# Shaping an antibody against a bacterial EVE domain protein

The starting design is an antibody Fv that sits mostly on the loops of a bacterial EVE domain-containing protein. All structures here are predicted, and the binding outcomes are calculated from them, not measured.

Target sequence: MAYWLVKSEPDAWSWDQQVKAGAKGTEWTGVRNHTAKLNLMKMKKGDRAFFYHSNEGKNIVGIVEIAREHHPDPTAEAGTPWVVVDIKALEPVPKPVSLEDIKKEPKLKDMALIKLSRLSVQPVTADEWKIVCKMGGVKA

Starting design: VH: QITLKESGPTLVKPTQTLTLTCTFSGFSITTSFFRASWIRQPPGKALEWLALINVNDRVTNNPSLKSRLTVTKDTSKNQVVLTMTNMDPVDTATYYCARLAGEGQYHYWGQGTLVTVSS VL: DIQMTQSPSSLSTSVGDRVTITCRASQGIGFKLAWYQQKPGKAPKLLIYEADYLASGVASRFSGSGSGTDFTFTISSLQPEDVATYFCQQYESSPFTFGQGTKLEIK

Modelled complex:
Amino acid sequence: MAYWLVKSEPDAWSWDQQVKAGAKGTEWTGVRNHTAKLNLMKMKKGDRAFFYHSNEGKNIVGIVEIAREHHPDPTAEAGTPWVVVDIKALEPVPKPVSLEDIKKEPKLKDMALIKLSRLSVQPVTADEWKIVCKMGGVKA
Amino acid sequence: QITLKESGPTLVKPTQTLTLTCTFSGFSITTSFFRASWIRQPPGKALEWLALINVNDRVTNNPSLKSRLTVTKDTSKNQVVLTMTNMDPVDTATYYCARLAGEGQYHYWGQGTLVTVSS
Amino acid sequence: DIQMTQSPSSLSTSVGDRVTITCRASQGIGFKLAWYQQKPGKAPKLLIYEADYLASGVASRFSGSGSGTDFTFTISSLQPEDVATYFCQQYESSPFTFGQGTKLEIK
Repeated sequence: MAYWLVKSEPDAWSWDQQVKAGAKGTEWTGVRNHTAKLNLMKMKKGDRAFFYHSNEGKNIVGIVEIAREHHPDPTAEAGTPWVVVDIKALEPVPKPVSLEDIKKEPKLKDMALIKLSRLSVQPVTADEWKIVCKMGGVKA
Repeated sequence: QITLKESGPTLVKPTQTLTLTCTFSGFSITTSFFRASWIRQPPGKALEWLALINVNDRVTNNPSLKSRLTVTKDTSKNQVVLTMTNMDPVDTATYYCARLAGEGQYHYWGQGTLVTVSS
Repeated sequence: DIQMTQSPSSLSTSVGDRVTITCRASQGIGFKLAWYQQKPGKAPKLLIYEADYLASGVASRFSGSGSGTDFTFTISSLQPEDVATYFCQQYESSPFTFGQGTKLEIK
């Protein structure tokens, strides 16, 4: 099992909207960065990701599961390389974990959320996952 | 092929209400992460952002115009609709609809429609 | 509202020349800046987003740089088809705002 973090602007797609989508989940559309695309292509069904509210909020608010591996992004022109995965909400993070709190934690200093702040789909190490879950009150 | 097309009147008298329709083809406006905007450009002037609507009908308006603007979706027709009240000659502009990419920039624009406000 | 100020307002130069256009935000916008090309009678075309990412299908002679309040757009070697007006746009906060434009012509 691999761990990830996905960013969404709440105005575009919020955690509450992801929860309302239910077990069917949603396609994670609109990724137009090549590194983020490659990360989507590495995801496996059953992998988990933090759902991070970017722009406004700037915090990890939920956990999602990869429900379907990468396939063409239906919002992109045909013949382009852009892909999506399908995700579904698993559980909320009881104490949303802010970017500010993550920056203060020495054991998270190398986390991609800090070092690759412009990347919307990021890997998270197993150790980082455990630490962030503890900070958020999530059972590991 | 993804396209957006504005339609509506090209001539409006002062005080009248303008209604413009943006029809999306090759893309469903019910998809996750959908956001679209109305943006106008007076002749020879900068683009002005008017409003944004998301997949759940949440609307953010330009504060300078917010009492005059209504933006809605008709999902059965795959359309976004702008209504702007109390038109004035200073509102003469080319009106565009545009689809917002997930990062907040506009990848797809309609061709635009020039709306002239004069008596 | 975040004001976007472009410089210069117009520019006339020769094919093959390097073109530089700047955009200044009235407050910090991080990397939330896009550059557009607009030809007469046409809608804008996205060239650069996130200050320095090239949009799909855009020629590599176009580039962007900067963060915070100061941003630069560059055409490394001007081509005849690059005659247009260029705009910056911030998308850090609503209302999203555009620069007044830079009209680029060939001598």

Residues are numbered sequentially along each chain, not by an antibody scheme. The heavy chain's CDR-H1 loop lies against target Trp13, Trp28 and Thr75, CDR-H2 reaches target Asp11, and CDR-H3 sits near target Arg32 and Glu77. Several light-chain residues gather around target Arg118.

Each mutant is compared with the parent sequence, meaning the best design up to that point.

## CDR-H1 and its neighbouring loops

The first mutant combines heavy-chain E103P with light-chain Y53V. Glu103 only grazes target Glu9, Gly30 and Arg32, while Tyr53 rests against target Arg118. The pair is predicted to bind worse. Proline settles against Glu9, but valine hardly reaches Arg118. Lost aromatic packing or a stiffer CDR-H3 could be responsible.

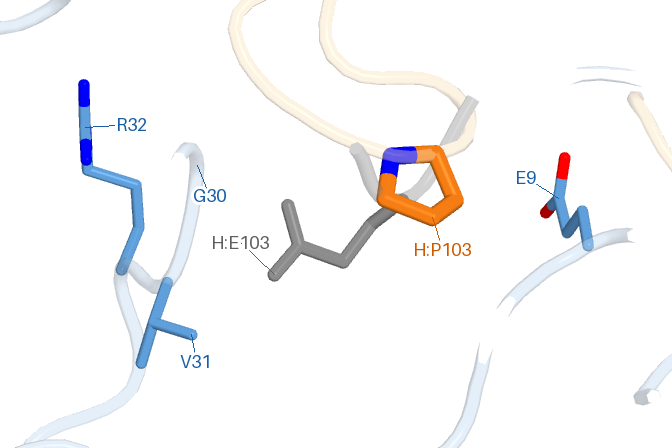
Heavy-chain E103P beside target Glu9, Gly30, Val31 and Arg32, with the old side chain gray, the new one orange and target residues blue. Only one of the repeated predictions is pictured each time, with dashes for its possible hydrogen bonds; only those that persist from model to model count as bonds in the text.

Next come heavy-chain T31V and F33H. Thr31 touches target Thr75, and Phe33 lies against target Ala12, Trp13 and Trp28. The calculation favors this mutant, which becomes the parent sequence. Valine keeps the Thr75 contact, histidine stays against the tryptophans, and heavy-chain Gly102 gains a backbone hydrogen bond with target Gly30. The benefit may come from better seating of CDR-H3, though neither change can be credited alone.

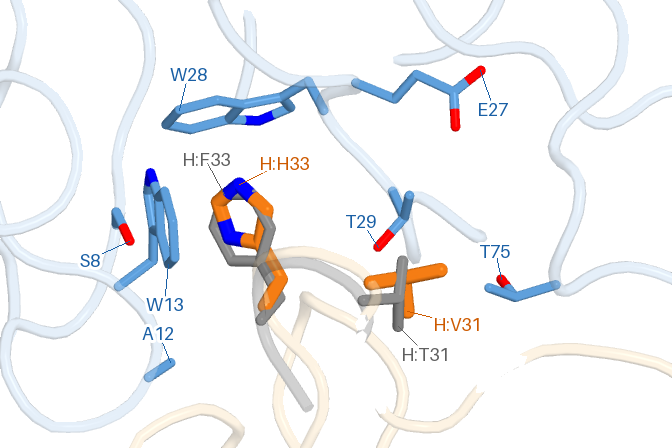
Heavy-chain T31V and F33H with target Ser8, Ala12, Trp13, Trp28, Thr29 and Thr75.

Heavy-chain V31M and A101Y enlarge residues that touch target Thr75 and Arg32, respectively. Predicted binding is far worse. Methionine shifts to target Pro74, while tyrosine stays on Arg32 and hydrogen-bonds to the Thr75 backbone. Hydrogen bonds from heavy-chain Ile2 to target Glu77 and from Gly102 to target Gly30 disappear, suggesting that the added bulk displaces its neighbours.

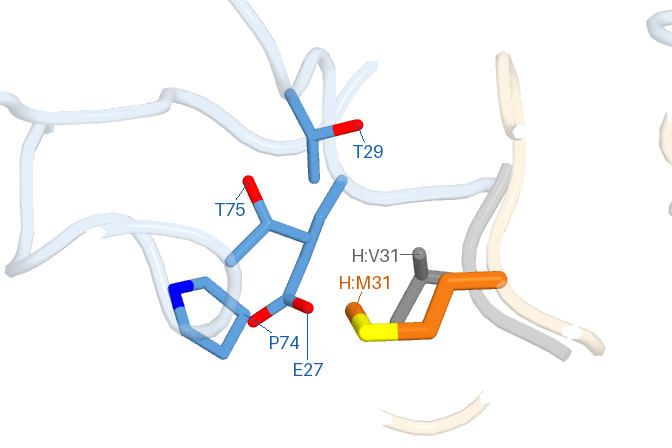
Heavy-chain V31M with target Glu27, Thr29, Pro74 and Thr75.

## The tip of CDR-H3 and the edge of CDR-H2

Heavy-chain G102Q adds a side chain where glycine offers only its backbone bond to target Gly30. This mutant is predicted to bind far better, and the change is carried forward. Glutamine preserves that bond, lies along the target from Trp28 to Val31, and hydrogen-bonds to the Thr29 backbone. Heavy-chain Ser32 also gains a bond to that backbone, and His33 gains one to target Ser8. Glutamine appears to fill an open space while satisfying its polar lining.

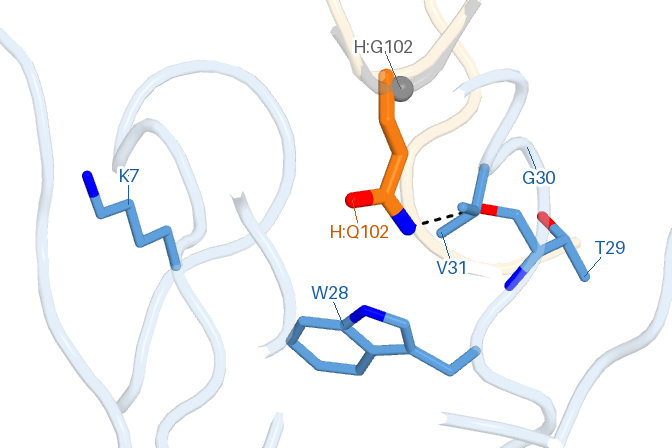
Heavy-chain G102Q with target Lys7, Trp28, Thr29, Gly30 and Val31.

Heavy-chain Q102N shortens that glutamine, and the accompanying heavy-chain N54R replaces an asparagine bonded to the backbone of target Asp11. Together they are disfavored by the calculation. Arginine adds a salt bridge to Asp11. Asn102 keeps glutamine's hydrogen bonds but no longer packs against target Trp28 or Thr29, so it may be too short to fit as snugly.

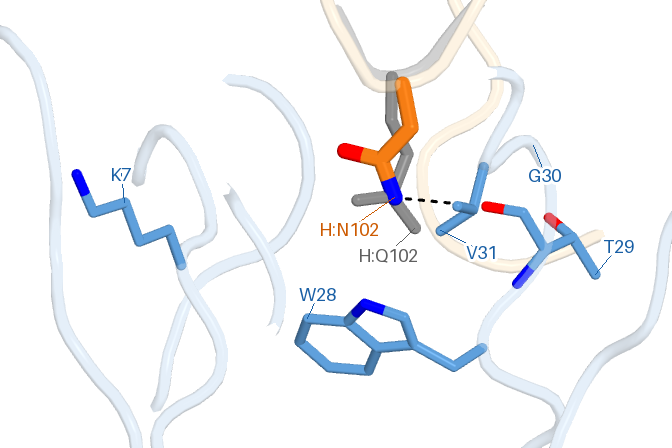
Heavy-chain Q102N with target Lys7 and Trp28 through Val31.

Heavy-chain Q102Y puts an aromatic ring in glutamine's place along target Trp28 to Val31. It is predicted to diminish binding sharply. Tyrosine reaches target Ser120 and the Lys7 backbone, but the bonds from heavy-chain positions 102 and 32 to the target Thr29 backbone are gone. The new contacts seem a poor substitute for a close polar fit there.

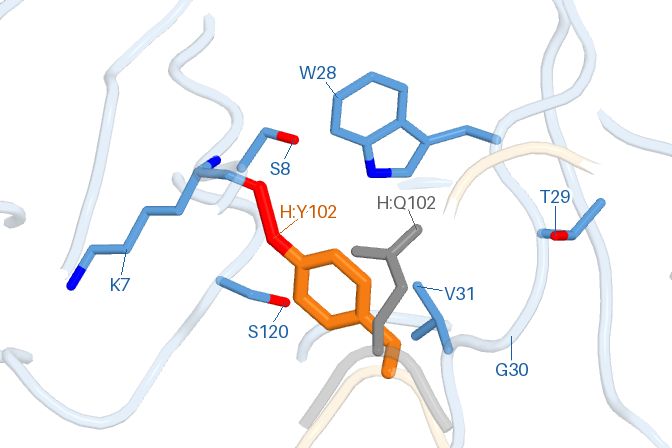
Heavy-chain Q102Y with target Lys7, Ser8, Trp28 through Val31, and Ser120.

Heavy-chain N54R now appears alone, again replacing the asparagine bonded to target Asp11. Predicted binding is about the same, and the parent sequence stays. Arginine retains the backbone bond and leans on Asp11, this time without a salt bridge. That neutral result points to Q102N as the likely liability in the earlier pair.

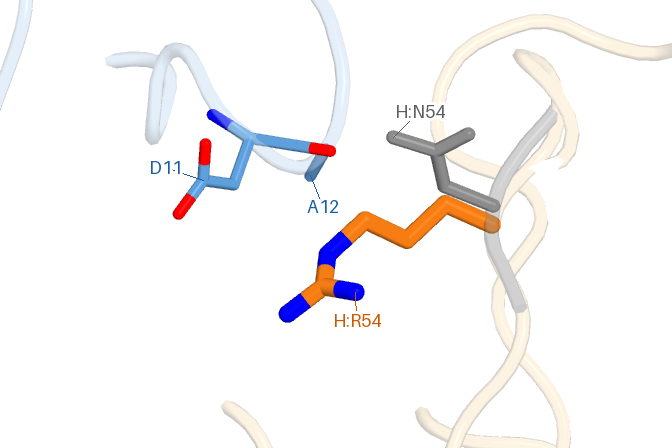
Heavy-chain N54R with target Asp11 and Ala12.

## Around target Arg118 and Arg32

Light-chain D52S and Y53W alter neighbours of target Arg118: Asp52 forms a salt bridge with it, and Tyr53 lies against it. The calculation shows no clear preference, so neither is kept. Serine has no stable contact, while tryptophan spans target Arg118 and Asn33. Either the salt bridge contributes little or the larger ring offsets its loss.

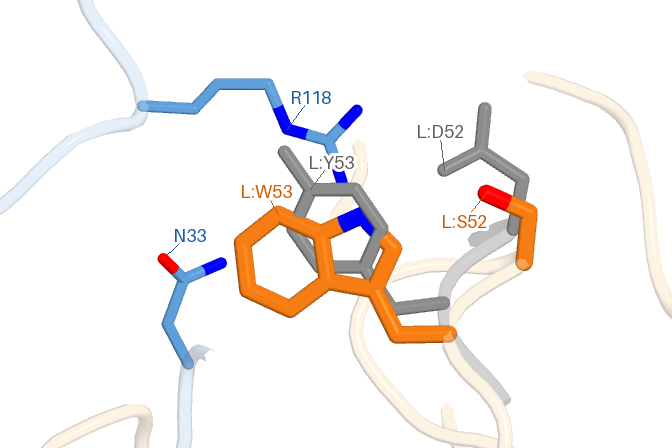
Light-chain D52S and Y53W with target Asn33 and Arg118.

Heavy-chain A101L and H107F put more hydrophobic side chains at positions that both touch target Arg32. The mutant is predicted to bind worse. Leucine still meets Arg32, but phenylalanine finds no lasting partner, and heavy-chain Gln102 loses packing against target Trp28, Thr29 and Val31. Greasy bulk may suit this charged neighbourhood poorly and unsettle the loop.

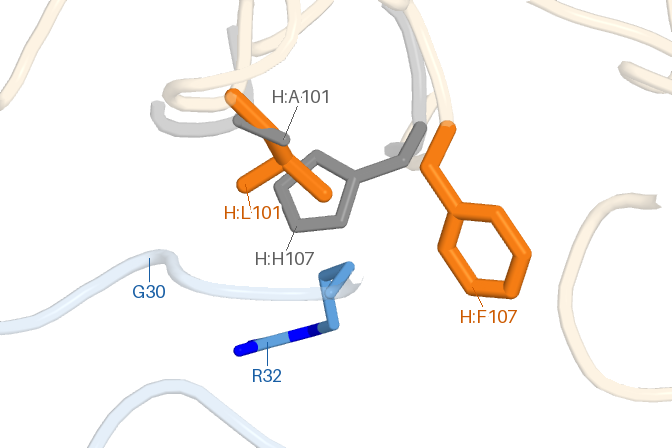
Heavy-chain A101L and H107F with target Gly30 and Arg32.

Another mutant joins heavy-chain N54R, at the contact with the target Asp11 backbone, to heavy-chain H107E, where histidine rests on target Arg32. The pair is predicted to boost binding, and both changes enter the parent sequence. Arg54 bonds to and packs against Asp11, while Glu107 forms a salt bridge with Arg32. Since N54R alone is neutral, glutamate probably supplies the gain. Its negative charge makes sense here, because heavy-chain Arg99 also places a positive charge near Arg32.

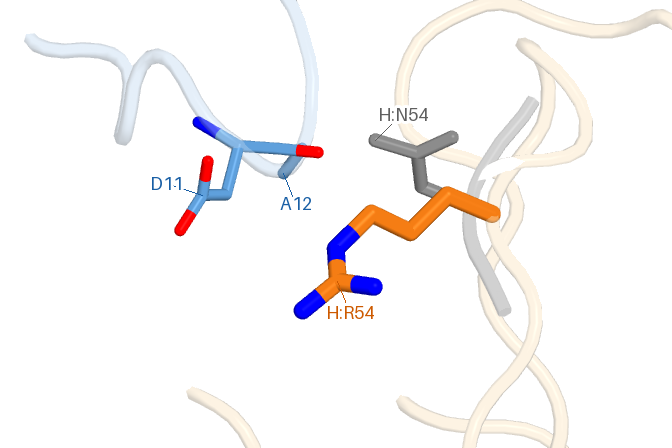
Heavy-chain N54R, one change of this pair, beside target Asp11 and Ala12.

## Across the heavy-chain face

Heavy-chain H33V and Q102L swap polar side chains for aliphatic ones. His33 bonds to target Ser8 and touches Trp13 and Trp28, while Gln102 bonds to the target backbone at Thr29 and Gly30. The calculation strongly disfavors the result. Valine retains only Trp13, and leucine packs along the loop but has no side-chain group to bond with Thr29. Losing the ring, the amide or both could explain the drop.

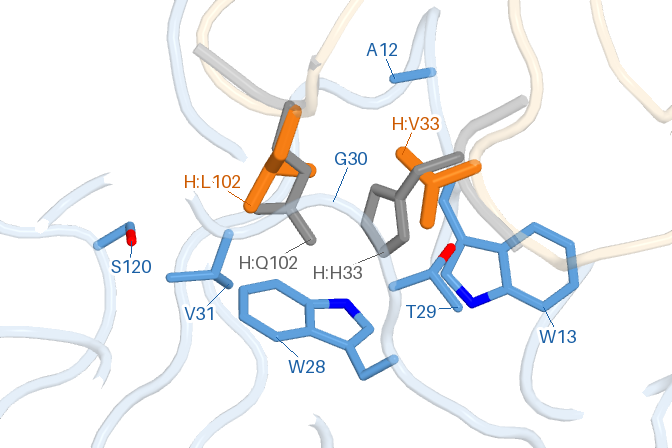
Heavy-chain H33V and Q102L with target Ala12, Trp13, Trp28 through Val31, and Ser120.

Heavy-chain E103D comes with light-chain F31Y. In the current parent sequence, Glu103 hydrogen-bonds to the backbone of target Arg32 and Asn33, and Phe31 lies against target Arg118. Predicted binding is essentially unchanged, and neither is adopted. Tyrosine preserves the Arg118 contact, while the shorter aspartate gives up those bonds and merely brushes target Glu9. Glutamate's bonds may therefore add little.

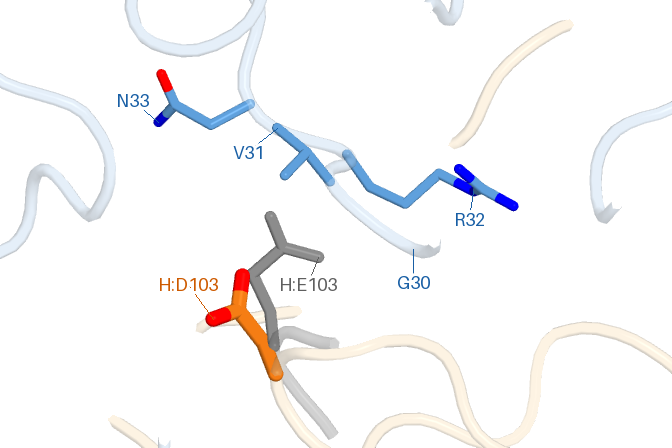
Heavy-chain E103D with target Gly30, Val31, Arg32 and Asn33.

Heavy-chain Q102H exchanges the amide bonded to target Thr29 for a polar ring. This change is predicted to diminish binding. Histidine touches target Trp28, Gly30 and Val31 but, like tyrosine, bonds to the Lys7 backbone instead of Thr29. Heavy-chain Ser32 loses its bond to the Thr29 backbone too. Polarity alone seems insufficient without glutamine's reach and flexibility.

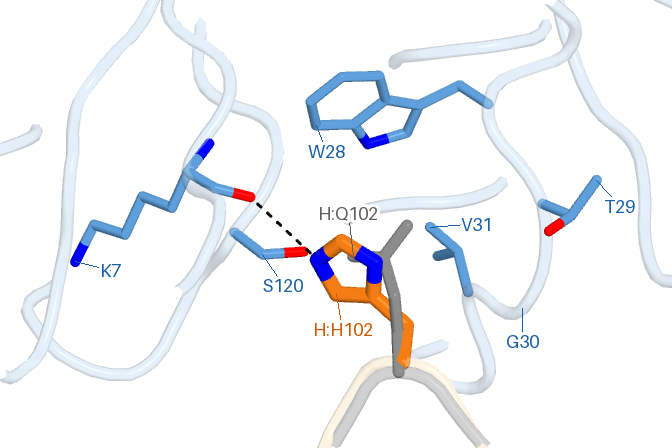
Heavy-chain Q102H with target Lys7, Trp28 through Val31, and Ser120.

Heavy-chain Y108H replaces a tyrosine that leans on target Glu77 and bonds to its backbone. The calculation rates the two about equally, so tyrosine stays. Histidine makes its own hydrogen bond to Glu77, while heavy-chain Ile2 loses its bond there and Arg99 gains one to target Thr75. This looks like an even trade.

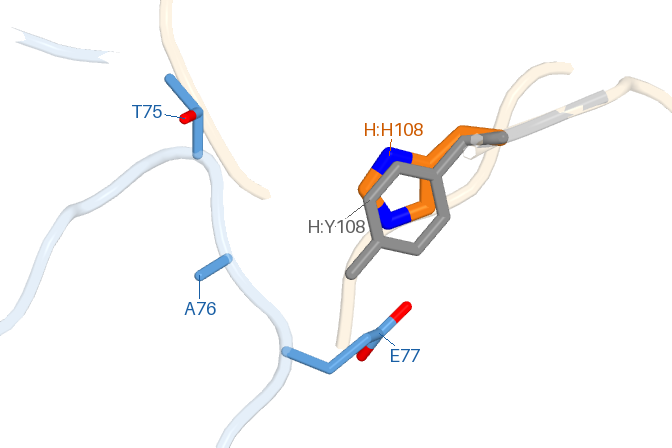
Heavy-chain Y108H with target Thr75, Ala76 and Glu77.

Heavy-chain H33F and E103G remove histidine's hydrogen bond to target Ser8 and glutamate's bonds to target Arg32 and Asn33. Predicted binding holds about level, and the parent sequence is retained. Phenylalanine covers target Ser8, Trp13 and Trp28, glycine makes only glancing contact, and light-chain Lys32 gains a salt bridge with target Glu9. Either ring appears workable at position 33, although the paired changes could mask each other.

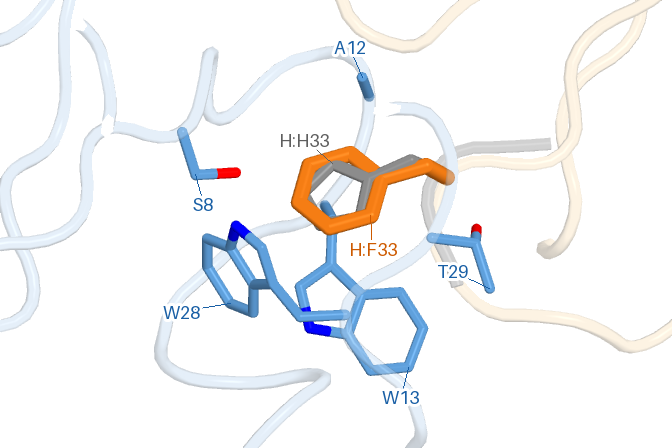
Heavy-chain H33F with target Ser8, Ala12, Trp13, Trp28 and Thr29.

## The base of CDR-H3 and CDR-L2

Heavy-chain E107P replaces the salt-bridge partner of target Arg32, and light-chain S56K replaces a serine bonded to target Trp82. This mutant is predicted to bind far worse. Lysine lies against target Pro81 and Trp82 without that bond, proline makes no stable contact, and heavy-chain Tyr108 lets go of target Glu77. The lost charge pair and a distorted loop are plausible causes, though lysine may contribute.

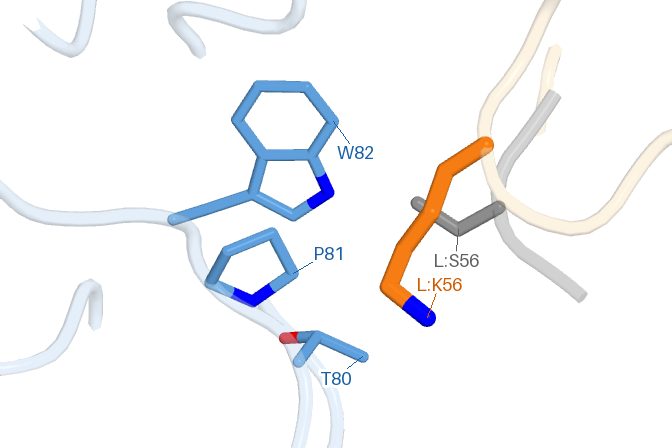
Light-chain S56K with target Thr80, Pro81 and Trp82.

## The whole interface

The best design of the series carries heavy-chain T31V, F33H, N54R, G102Q and H107E, with the light chain unchanged. It is predicted to bind far better than the starting design, and its interface is modelled with confidence.

Final design: VH: QITLKESGPTLVKPTQTLTLTCTFSGFSITVSHFRASWIRQPPGKALEWLALIRVNDRVTNNPSLKSRLTVTKDTSKNQVVLTMTNMDPVDTATYYCARLAQEGQYEYWGQGTLVTVSS VL: DIQMTQSPSSLSTSVGDRVTITCRASQGIGFKLAWYQQKPGKAPKLLIYEADYLASGVASRFSGSGSGTDFTFTISSLQPEDVATYFCQQYESSPFTFGQGTKLEIK

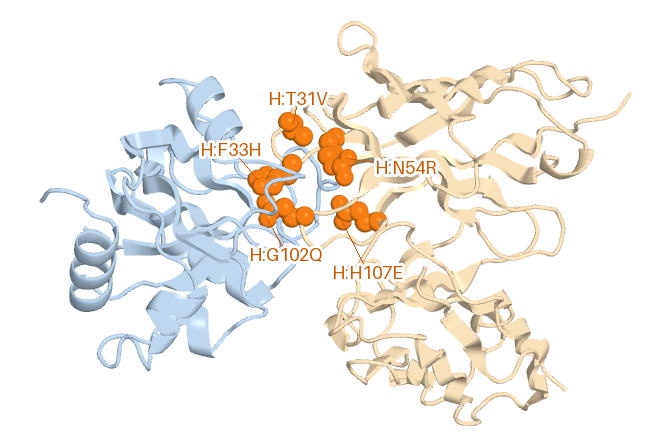
The final complex, with the target pale blue, the binder pale orange and side chains that differ from the start shown as orange spheres.

Against this target, the predictions most clearly favor glutamine at heavy-chain 102, where a flexible amide can follow the loop from Thr29 to Val31 and bond to its backbone. They also favor glutamate at heavy-chain 107, opposite target Arg32. Histidine or phenylalanine at heavy-chain 33 suits target Trp13 and Trp28, and the better-ranked designs keep compact residues at heavy-chain 31 and 101 and light-chain aromatics against target Arg118.

There appears to be more freedom at heavy-chain 54, 103 and 108 and at light-chain 52. The calculation disfavors glycine or a ring at heavy-chain 102, and probably a shorter amide. On the less certain evidence of paired changes, it also argues against leucine there, extra bulk at heavy-chain 31 and 101, phenylalanine at heavy-chain 107, proline at heavy-chain 103 or 107, and trimming the rings at heavy-chain 33 or light-chain 53 to valine.